# Tuning a minibinder against ADP-ribose pyrophosphatase

The target is ADP-ribose pyrophosphatase from Chloroflexota.

Target sequence: MTENNHFEIIKTDEVYKGHAFSVDVDELRSKSGLVFERSVVKHSHSIVVLPLDFEDNVVLVRQYRHPTETYLLEAPAGKLEKNESPNQCAQRELQEEIGYKASNLKLLTEFYVSPGYSTEYMYAYLATGLEPSALEPDFDEFIEVERYPIRDINELINKGLIKDLKTIMLMMYVERNSR

Starting binder: SARARRLQRRLLRELRRIRREVREENGPGADTLGDPEAYRELNRRQERFRRRFYAENPEAMAEVAREQ

Here is the predicted structure of the unmutated complex.
Amino acid sequence: MTENNHFEIIKTDEVYKGHAFSVDVDELRSKSGLVFERSVVKHSHSIVVLPLDFEDNVVLVRQYRHPTETYLLEAPAGKLEKNESPNQCAQRELQEEIGYKASNLKLLTEFYVSPGYSTEYMYAYLATGLEPSALEPDFDEFIEVERYPIRDINELINKGLIKDLKTIMLMMYVERNSR
Amino acid sequence: SARARRLQRRLLRELRRIRREVREENGPGADTLGDPEAYRELNRRQERFRRRFYAENPEAMAEVAREQ
Repeated sequence: MTENNHFEIIKTDEVYKGHAFSVDVDELRSKSGLVFERSVVKHSHSIVVLPLDFEDNVVLVRQYRHPTETYLLEAPAGKLEKNESPNQCAQRELQEEIGYKASNLKLLTEFYVSPGYSTEYMYAYLATGLEPSALEPDFDEFIEVERYPIRDINELINKGLIKDLKTIMLMMYVERNSR
Repeated sequence: SARARRLQRRLLRELRRIRREVREENGPGADTLGDPEAYRELNRRQERFRRRFYAENPEAMAEVAREQ
């Protein structure tokens, strides 16, 4: 007898609907008749982009993250908009958040962000060939842009100055592949 | 091009000068991760300079970006 781990959704209740995500509670039944619940955060897909300048710095932003009640040092990131490809999203978010456009965007990897409860799927890019964006007005009065040499990546992580996982992952990628 | 490389070297020289000024104003280690607040001030000053420098040299800096 083949063990079937597929579950039948008996009922779905949307218990929260907000601007950034919604939450469903699914009632599931196994093939053996066991009934249980799973909460699902319905989140759009997203991107993260690590910008590298010609001086071999990573270019980061400091962003307020309310669940932590603090600011985190992060690579630019954002959600896909309707009818937007991940590549288009990465270029747009880069310009909006740091005021630079990239001549090269390389997709490095993609992953589920928190699959234990969220549908969010993220595309991770490396951006090079940075130049100021003609399409983005003056961000420097609003968002701090911080540059850190690639050689300092391990120190940044070890001192706990970066606590955002997608940023840590990209910085480790760059450190390992800096040639 | 020779012009682009010359401007890149000038940019790097000015960024180093700003680093030196921050260190002189805030003491040894102010331009390192050992003093995060001073390091953030250094970043703000250098970014203001970069933006102005790029605006004054748009074609040459676009060439520098392409060569990266």

Every structure here is predicted, and every outcome comes from comparing computed interfaces rather than from measurement.

## Trial 1

Problem: What happens with alanine in place of the binder's loop residue Gly29, and arginines in place of Pro58 in helix 3 and the terminal Gln68?

Solution: Computed binding holds level, so the starting design stays. Gln68 hydrogen-bonds to the target's backbone at Leu52, Asp53 and Gly129, while arginine bonds to that of Phe54. Arg58 grazes the target's Pro132, and Ala29 makes no lasting contact.

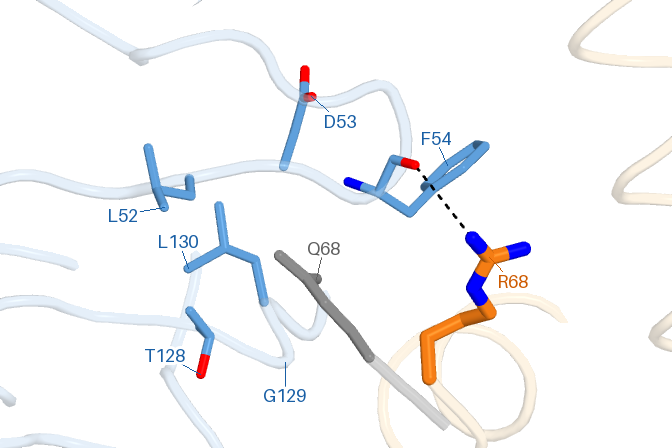
Arginine in place of Gln68 near target Leu52, Asp53, Phe54 and Gly129, with the old side chain gray, the new one orange and target residues blue. Each close-up shows one of several predicted models, with close polar atoms joined by dashes; the text follows the consensus of the predictions, so the two can differ.

## Trial 2

Problem: How does helix 2 fare with tyrosines in place of Glu47 and Arg51?

Solution: It comes out far behind in the prediction, with no reliable placement on the target. Originally, Glu47 forms a salt bridge with the target's Arg147, and Arg51 hydrogen-bonds to the backbone of its Ile98. Bulky, neutral rings may suit these polar roles poorly.

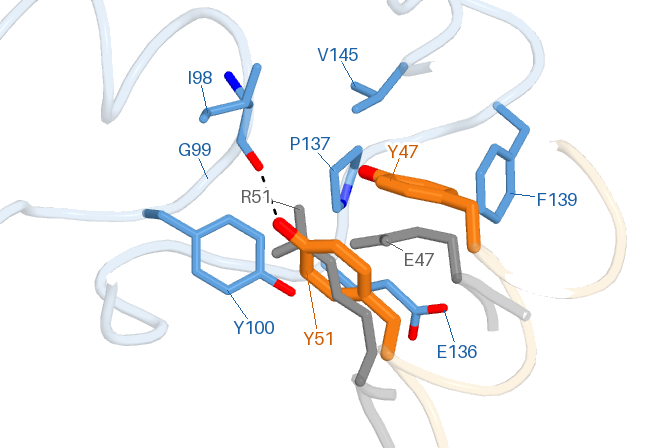
Tyrosines in place of Glu47 and Arg51, near target Ile98, Tyr100 and Val145.

## Trial 3

Problem: What about tryptophan in place of Arg40 and asparagine in place of Glu47, also in helix 2?

Solution: The prediction is about even, and neither is kept. Trp40 gives up salt bridges to the target's Glu144 and Glu146, but also removes a positive charge beside its Arg62. Asn47 hydrogen-bonds to the target's Arg147 and Val145 backbone, perhaps compensating for its lost salt bridge.

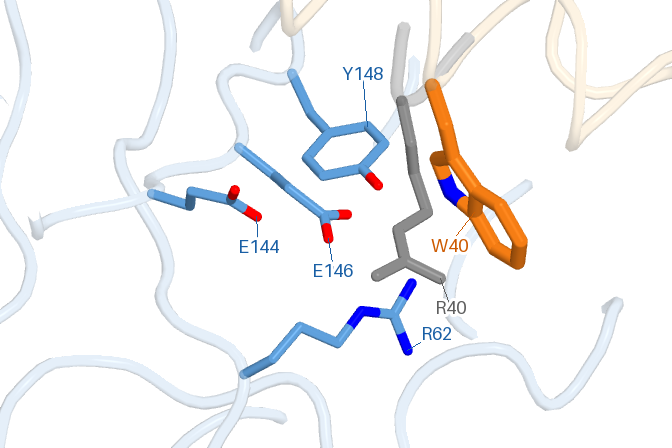
Tryptophan in place of Arg40, near target Arg62, Glu144 and Glu146.

## Trial 4

Problem: What follows from glutamine in place of Glu47, tyrosine in place of Arg50 in helix 2, and arginine in place of Gln68?

Solution: Computed binding drops sharply, and the binder's position becomes uncertain. The mutations remove the charges that pair Glu47 with the target's Arg147 and Arg50 with its Glu55. Arg68 is tolerated in trial 1, so suspicion falls on helix 2.

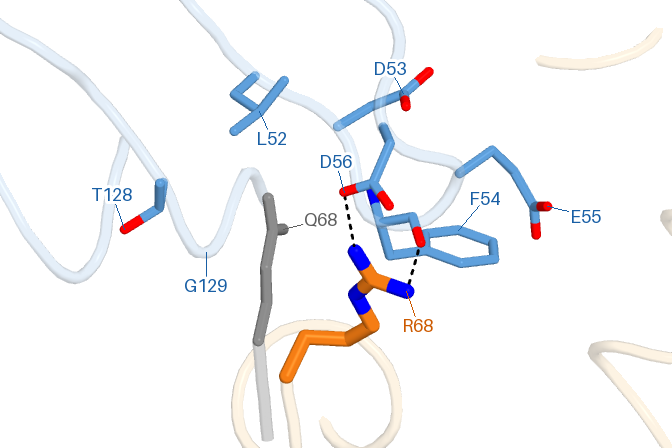
Arginine in place of Gln68, near target Leu52, Asp53 and Phe54.

## Trial 5

Problem: How does helix 1 respond to lysine in place of Gln8 and tyrosine in place of Leu11?

Solution: The pair comes out ahead in the prediction and makes the best design so far. Both positions still rest against the target's Phe54, but Tyr11 also reaches its Glu55 and hydrogen-bonds to it. A ring with a hydroxyl plausibly suits these aromatic and acidic neighbors, though Lys8 may contribute too.

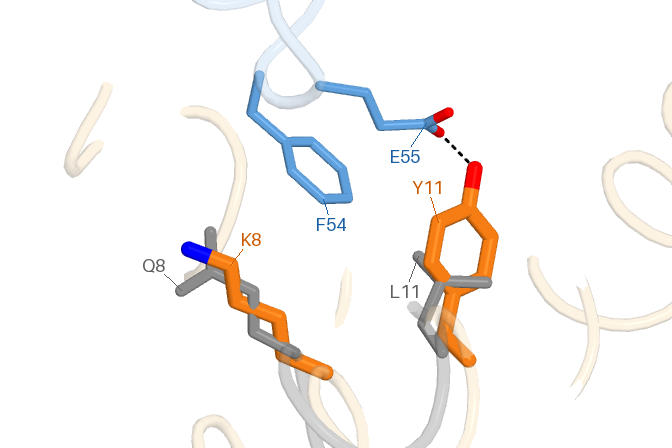
Tyrosine in place of Leu11 and lysine in place of Gln8, beside target Phe54 and Glu55.

## Trial 6

Problem: What does glutamine in place of Lys8 do, alongside proline in place of the loop residue Leu33?

Solution: The result is far inferior by the score. Gln8 still meets the target's Phe54. Leu33 nestles among the target's Tyr148, Asp152, Glu155 and Leu156, and proline loses the Glu155 contact. Its short, rigid ring may fit poorly or strain the loop.

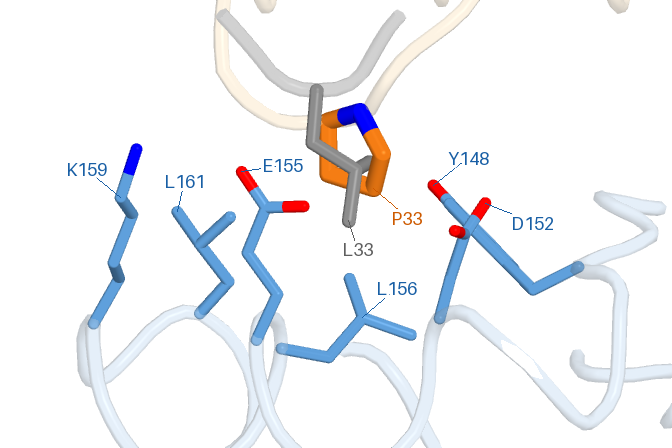
Proline in place of Leu33, near target Tyr148, Asp152, Glu155 and Leu156.

## Trial 7

Problem: And glutamine in place of Lys8 with arginine in place of Gln68?

Solution: Computed binding goes down. Position 8 keeps touching the target's Phe54, but Arg68 loses the contact Gln68 has with that ring. Since Arg68 is tolerated in trial 1, either its surroundings matter or losing Lys8 has a cost.

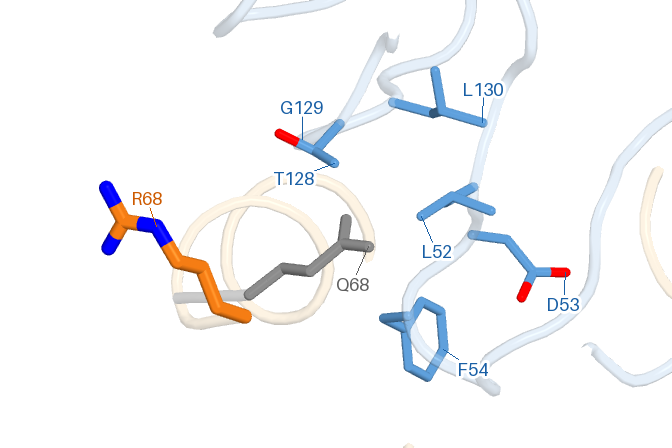
Arginine in place of Gln68, near target Phe54, Thr128 and Gly129.

## Trial 8

Problem: What comes of glutamate in place of the loop residue Gly34 and tryptophan in place of Tyr54 in helix 2?

Solution: This version is superior by the score, and both mutations carry forward. Tyr54 lies against the target's Tyr100 and Pro132, whereas tryptophan covers Glu131 and Pro132. Proline stacks well with aromatic rings, so the broader ring may help. Glu34, like the glycine, only brushes the target's Lys159.

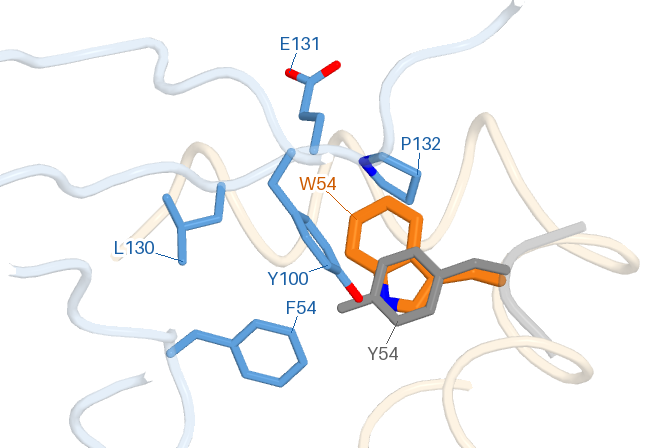
Tryptophan in place of Tyr54, near target Tyr100, Glu131 and Pro132.

## Trial 9

Problem: What is the effect of tryptophan in place of Tyr11 and glutamate in place of Tyr39 in helix 2?

Solution: The design falls far behind in the prediction. Trp11 preserves tyrosine's contacts. Glu39 stays against the target's Tyr148 but loses the hydrogen bond to its Arg147 backbone, making position 39 the likelier cause. The binder's Arg66 also loses a salt bridge to target Glu131.

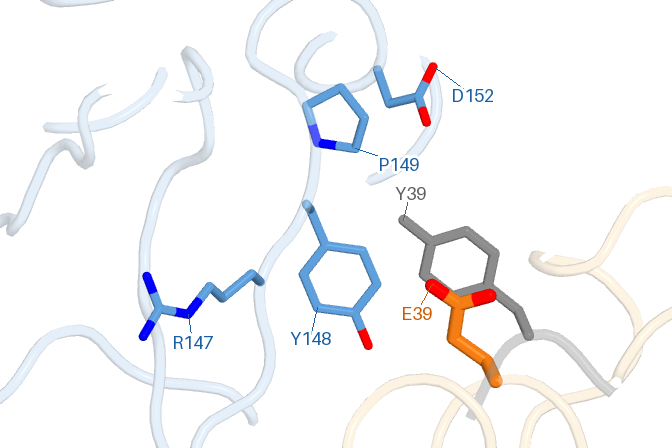
Glutamate in place of Tyr39, near target Arg147, Tyr148 and Asp152.

## Trial 10

Problem: What about one mutation per helix: phenylalanine in place of Val22, leucine in place of Pro36 and arginine in place of Pro58?

Solution: Computed binding goes up, giving a new best design so far. The contacts hardly explain it: Leu36 skims the target's Arg62, Tyr148 and Leu161, while Phe22 and Arg58 make no stable contact. Replacing prolines might steady the binder's helices.

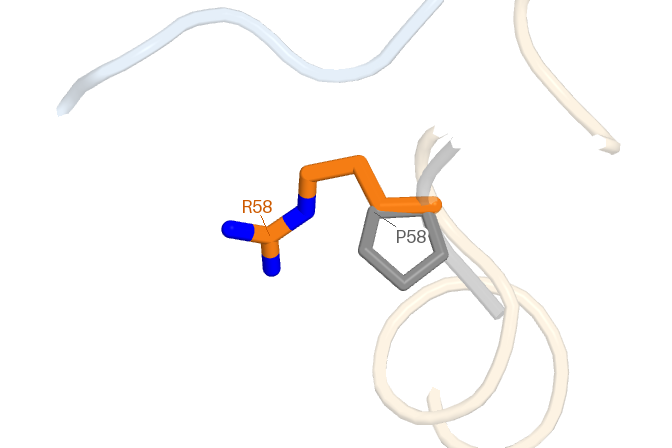
Arginine in place of Pro58, with no target residue close enough to draw.

## Trial 11

Problem: How does the binder fare with glutamate in place of Leu33 and glycine in place of Arg50?

Solution: By the score, it is much inferior. Glu33 gains a salt bridge to the target's Lys159, but leaves leucine's contacts behind and sits near the like-charged Glu155. Gly50 loses the salt bridge to target Glu55 and may loosen helix 2.

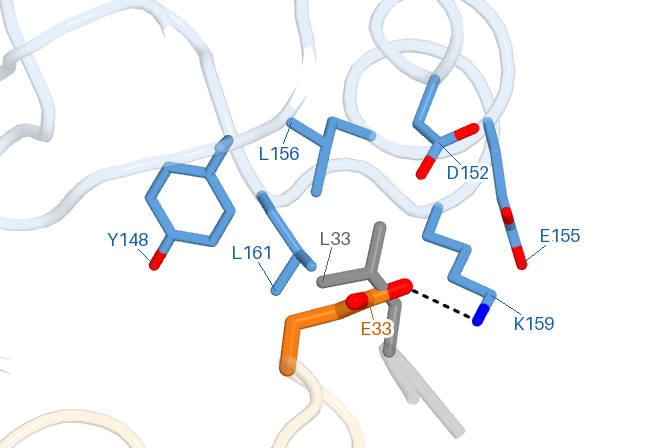
Glutamate in place of Leu33, near target Glu155, Lys159 and Leu161.

## Trial 12

Problem: What do aspartates in place of Asn43 and Glu47 do to helix 2?

Solution: Computed binding goes down steeply. Both keep their bonds to the target's Arg147, but position 43 loses touch with its Glu146 and the shorter Asp47 with its Val145. Extra negative charge near Glu146 may hurt, as may aspartate's poor fit in helices.

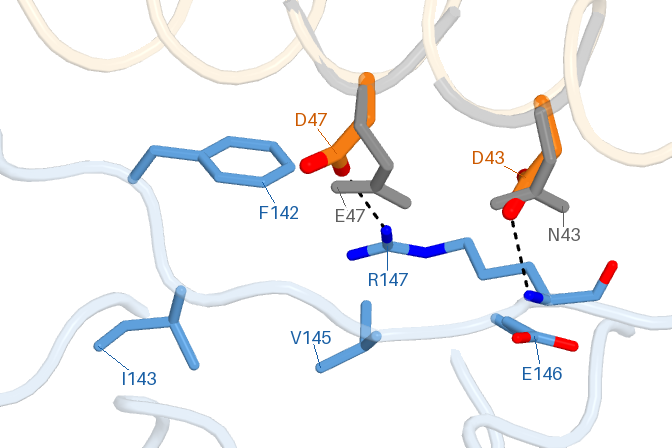
Aspartates in place of Asn43 and Glu47, near target Val145, Glu146 and Arg147.

## Trial 13

Problem: What happens with isoleucine in place of Tyr11 and tyrosine in place of Glu47?

Solution: This pair comes out behind in the prediction. Ile11 still touches the target's Phe54 but cannot hydrogen-bond to its Glu55. Tyr47 keeps contact with target Val145 and lets go of Arg147. Either lost polar link could matter.

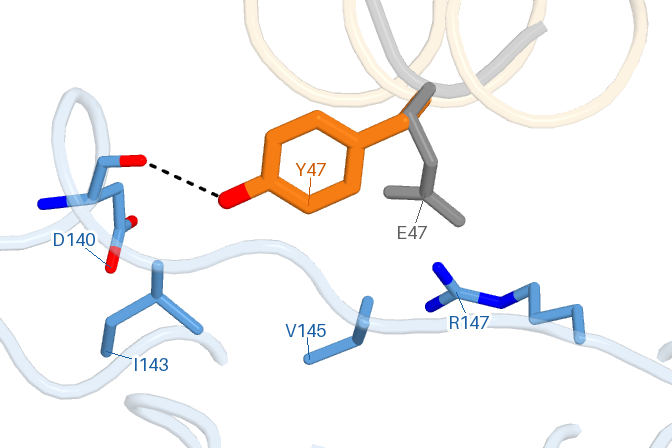
Tyrosine in place of Glu47, near target Val145 and Arg147.

## Trial 14

Problem: What follows from isoleucine in place of Leu33, leucine in place of Arg40 and leucine in place of Ala62 in helix 3?

Solution: Computed binding falls a long way, leaving no trustworthy pose to inspect. Leu40 cannot form arginine's salt bridge to the target's Glu146, though trial 3 tolerates that loss. Isoleucine's different branching may matter, as may added bulk where Ala62 grazes target Glu131.

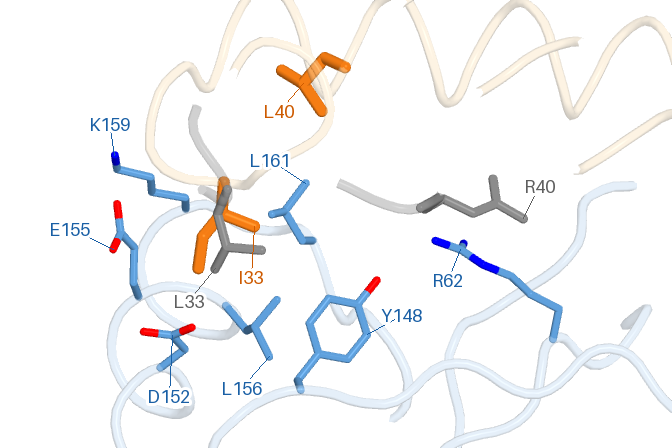
Isoleucine in place of Leu33 and leucine in place of Arg40, near target Arg62, Tyr148 and Leu156.

## Trial 15

Problem: What comes of phenylalanine in place of Arg50 and leucine in place of Val64 in helix 3?

Solution: The design lands well behind in the prediction. Phe50 leans on the target's Tyr100, abandoning its Glu55 and Arg147. Leu64 still meets target Phe54, but the binder's Met61 no longer does, and Tyr11 loses its bond to Glu55. Losing the arginine may unsettle this whole patch.

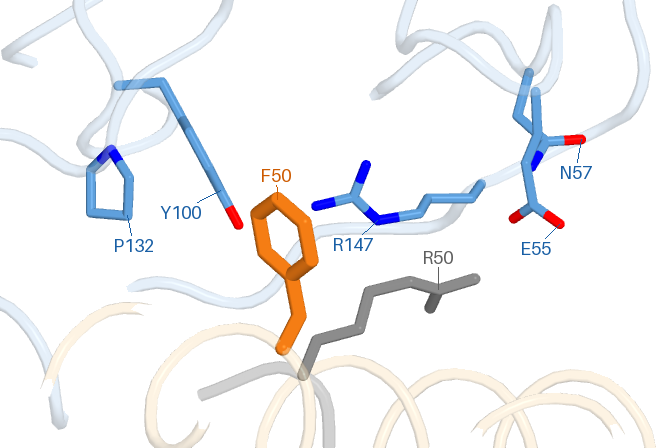
Phenylalanine in place of Arg50, near target Glu55, Tyr100 and Arg147.

## What this target wants

The best design overall comes from trial 10 and includes the mutations of trials 5 and 8. It is far ahead of the start in the prediction, with a confidently modelled interface.

Final binder: SARARRLKRRYLRELRRIRREFREENGPGADTLEDLEAYRELNRRQERFRRRFWAENREAMAEVAREQ

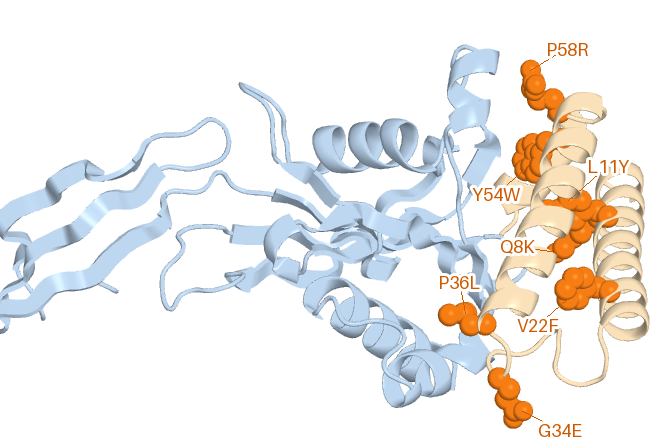
The final complex, with the target pale blue, the binder pale orange and side chains that differ from the start as orange spheres.

The predictions favor surrounding the target's Phe54 with the binder's Lys8, Tyr11, Met61, Val64 and Gln68, with a hydrogen-bond donor at position 11 for target Glu55. They also favor a broad aromatic at binder position 54 over the target's Pro132, and leucine at 33 against its Tyr148 and Leu156.

Along helix 2, the preference is for polar partners. The binder's Tyr39 and Asn43 hydrogen-bond to the target's Arg147 backbone, Glu47 pairs with that arginine's side chain, and Arg50 pairs with target Glu55. Position 40 seems more forgiving, and asparagine is tolerated at 47 alongside Trp40.

Every trial replacing Leu33 or Arg50 falls far behind in the prediction. Acids at 39 or 43 and tyrosine at 47 also look worth avoiding. Because mutations always come in groups here, these single-position preferences remain inferences.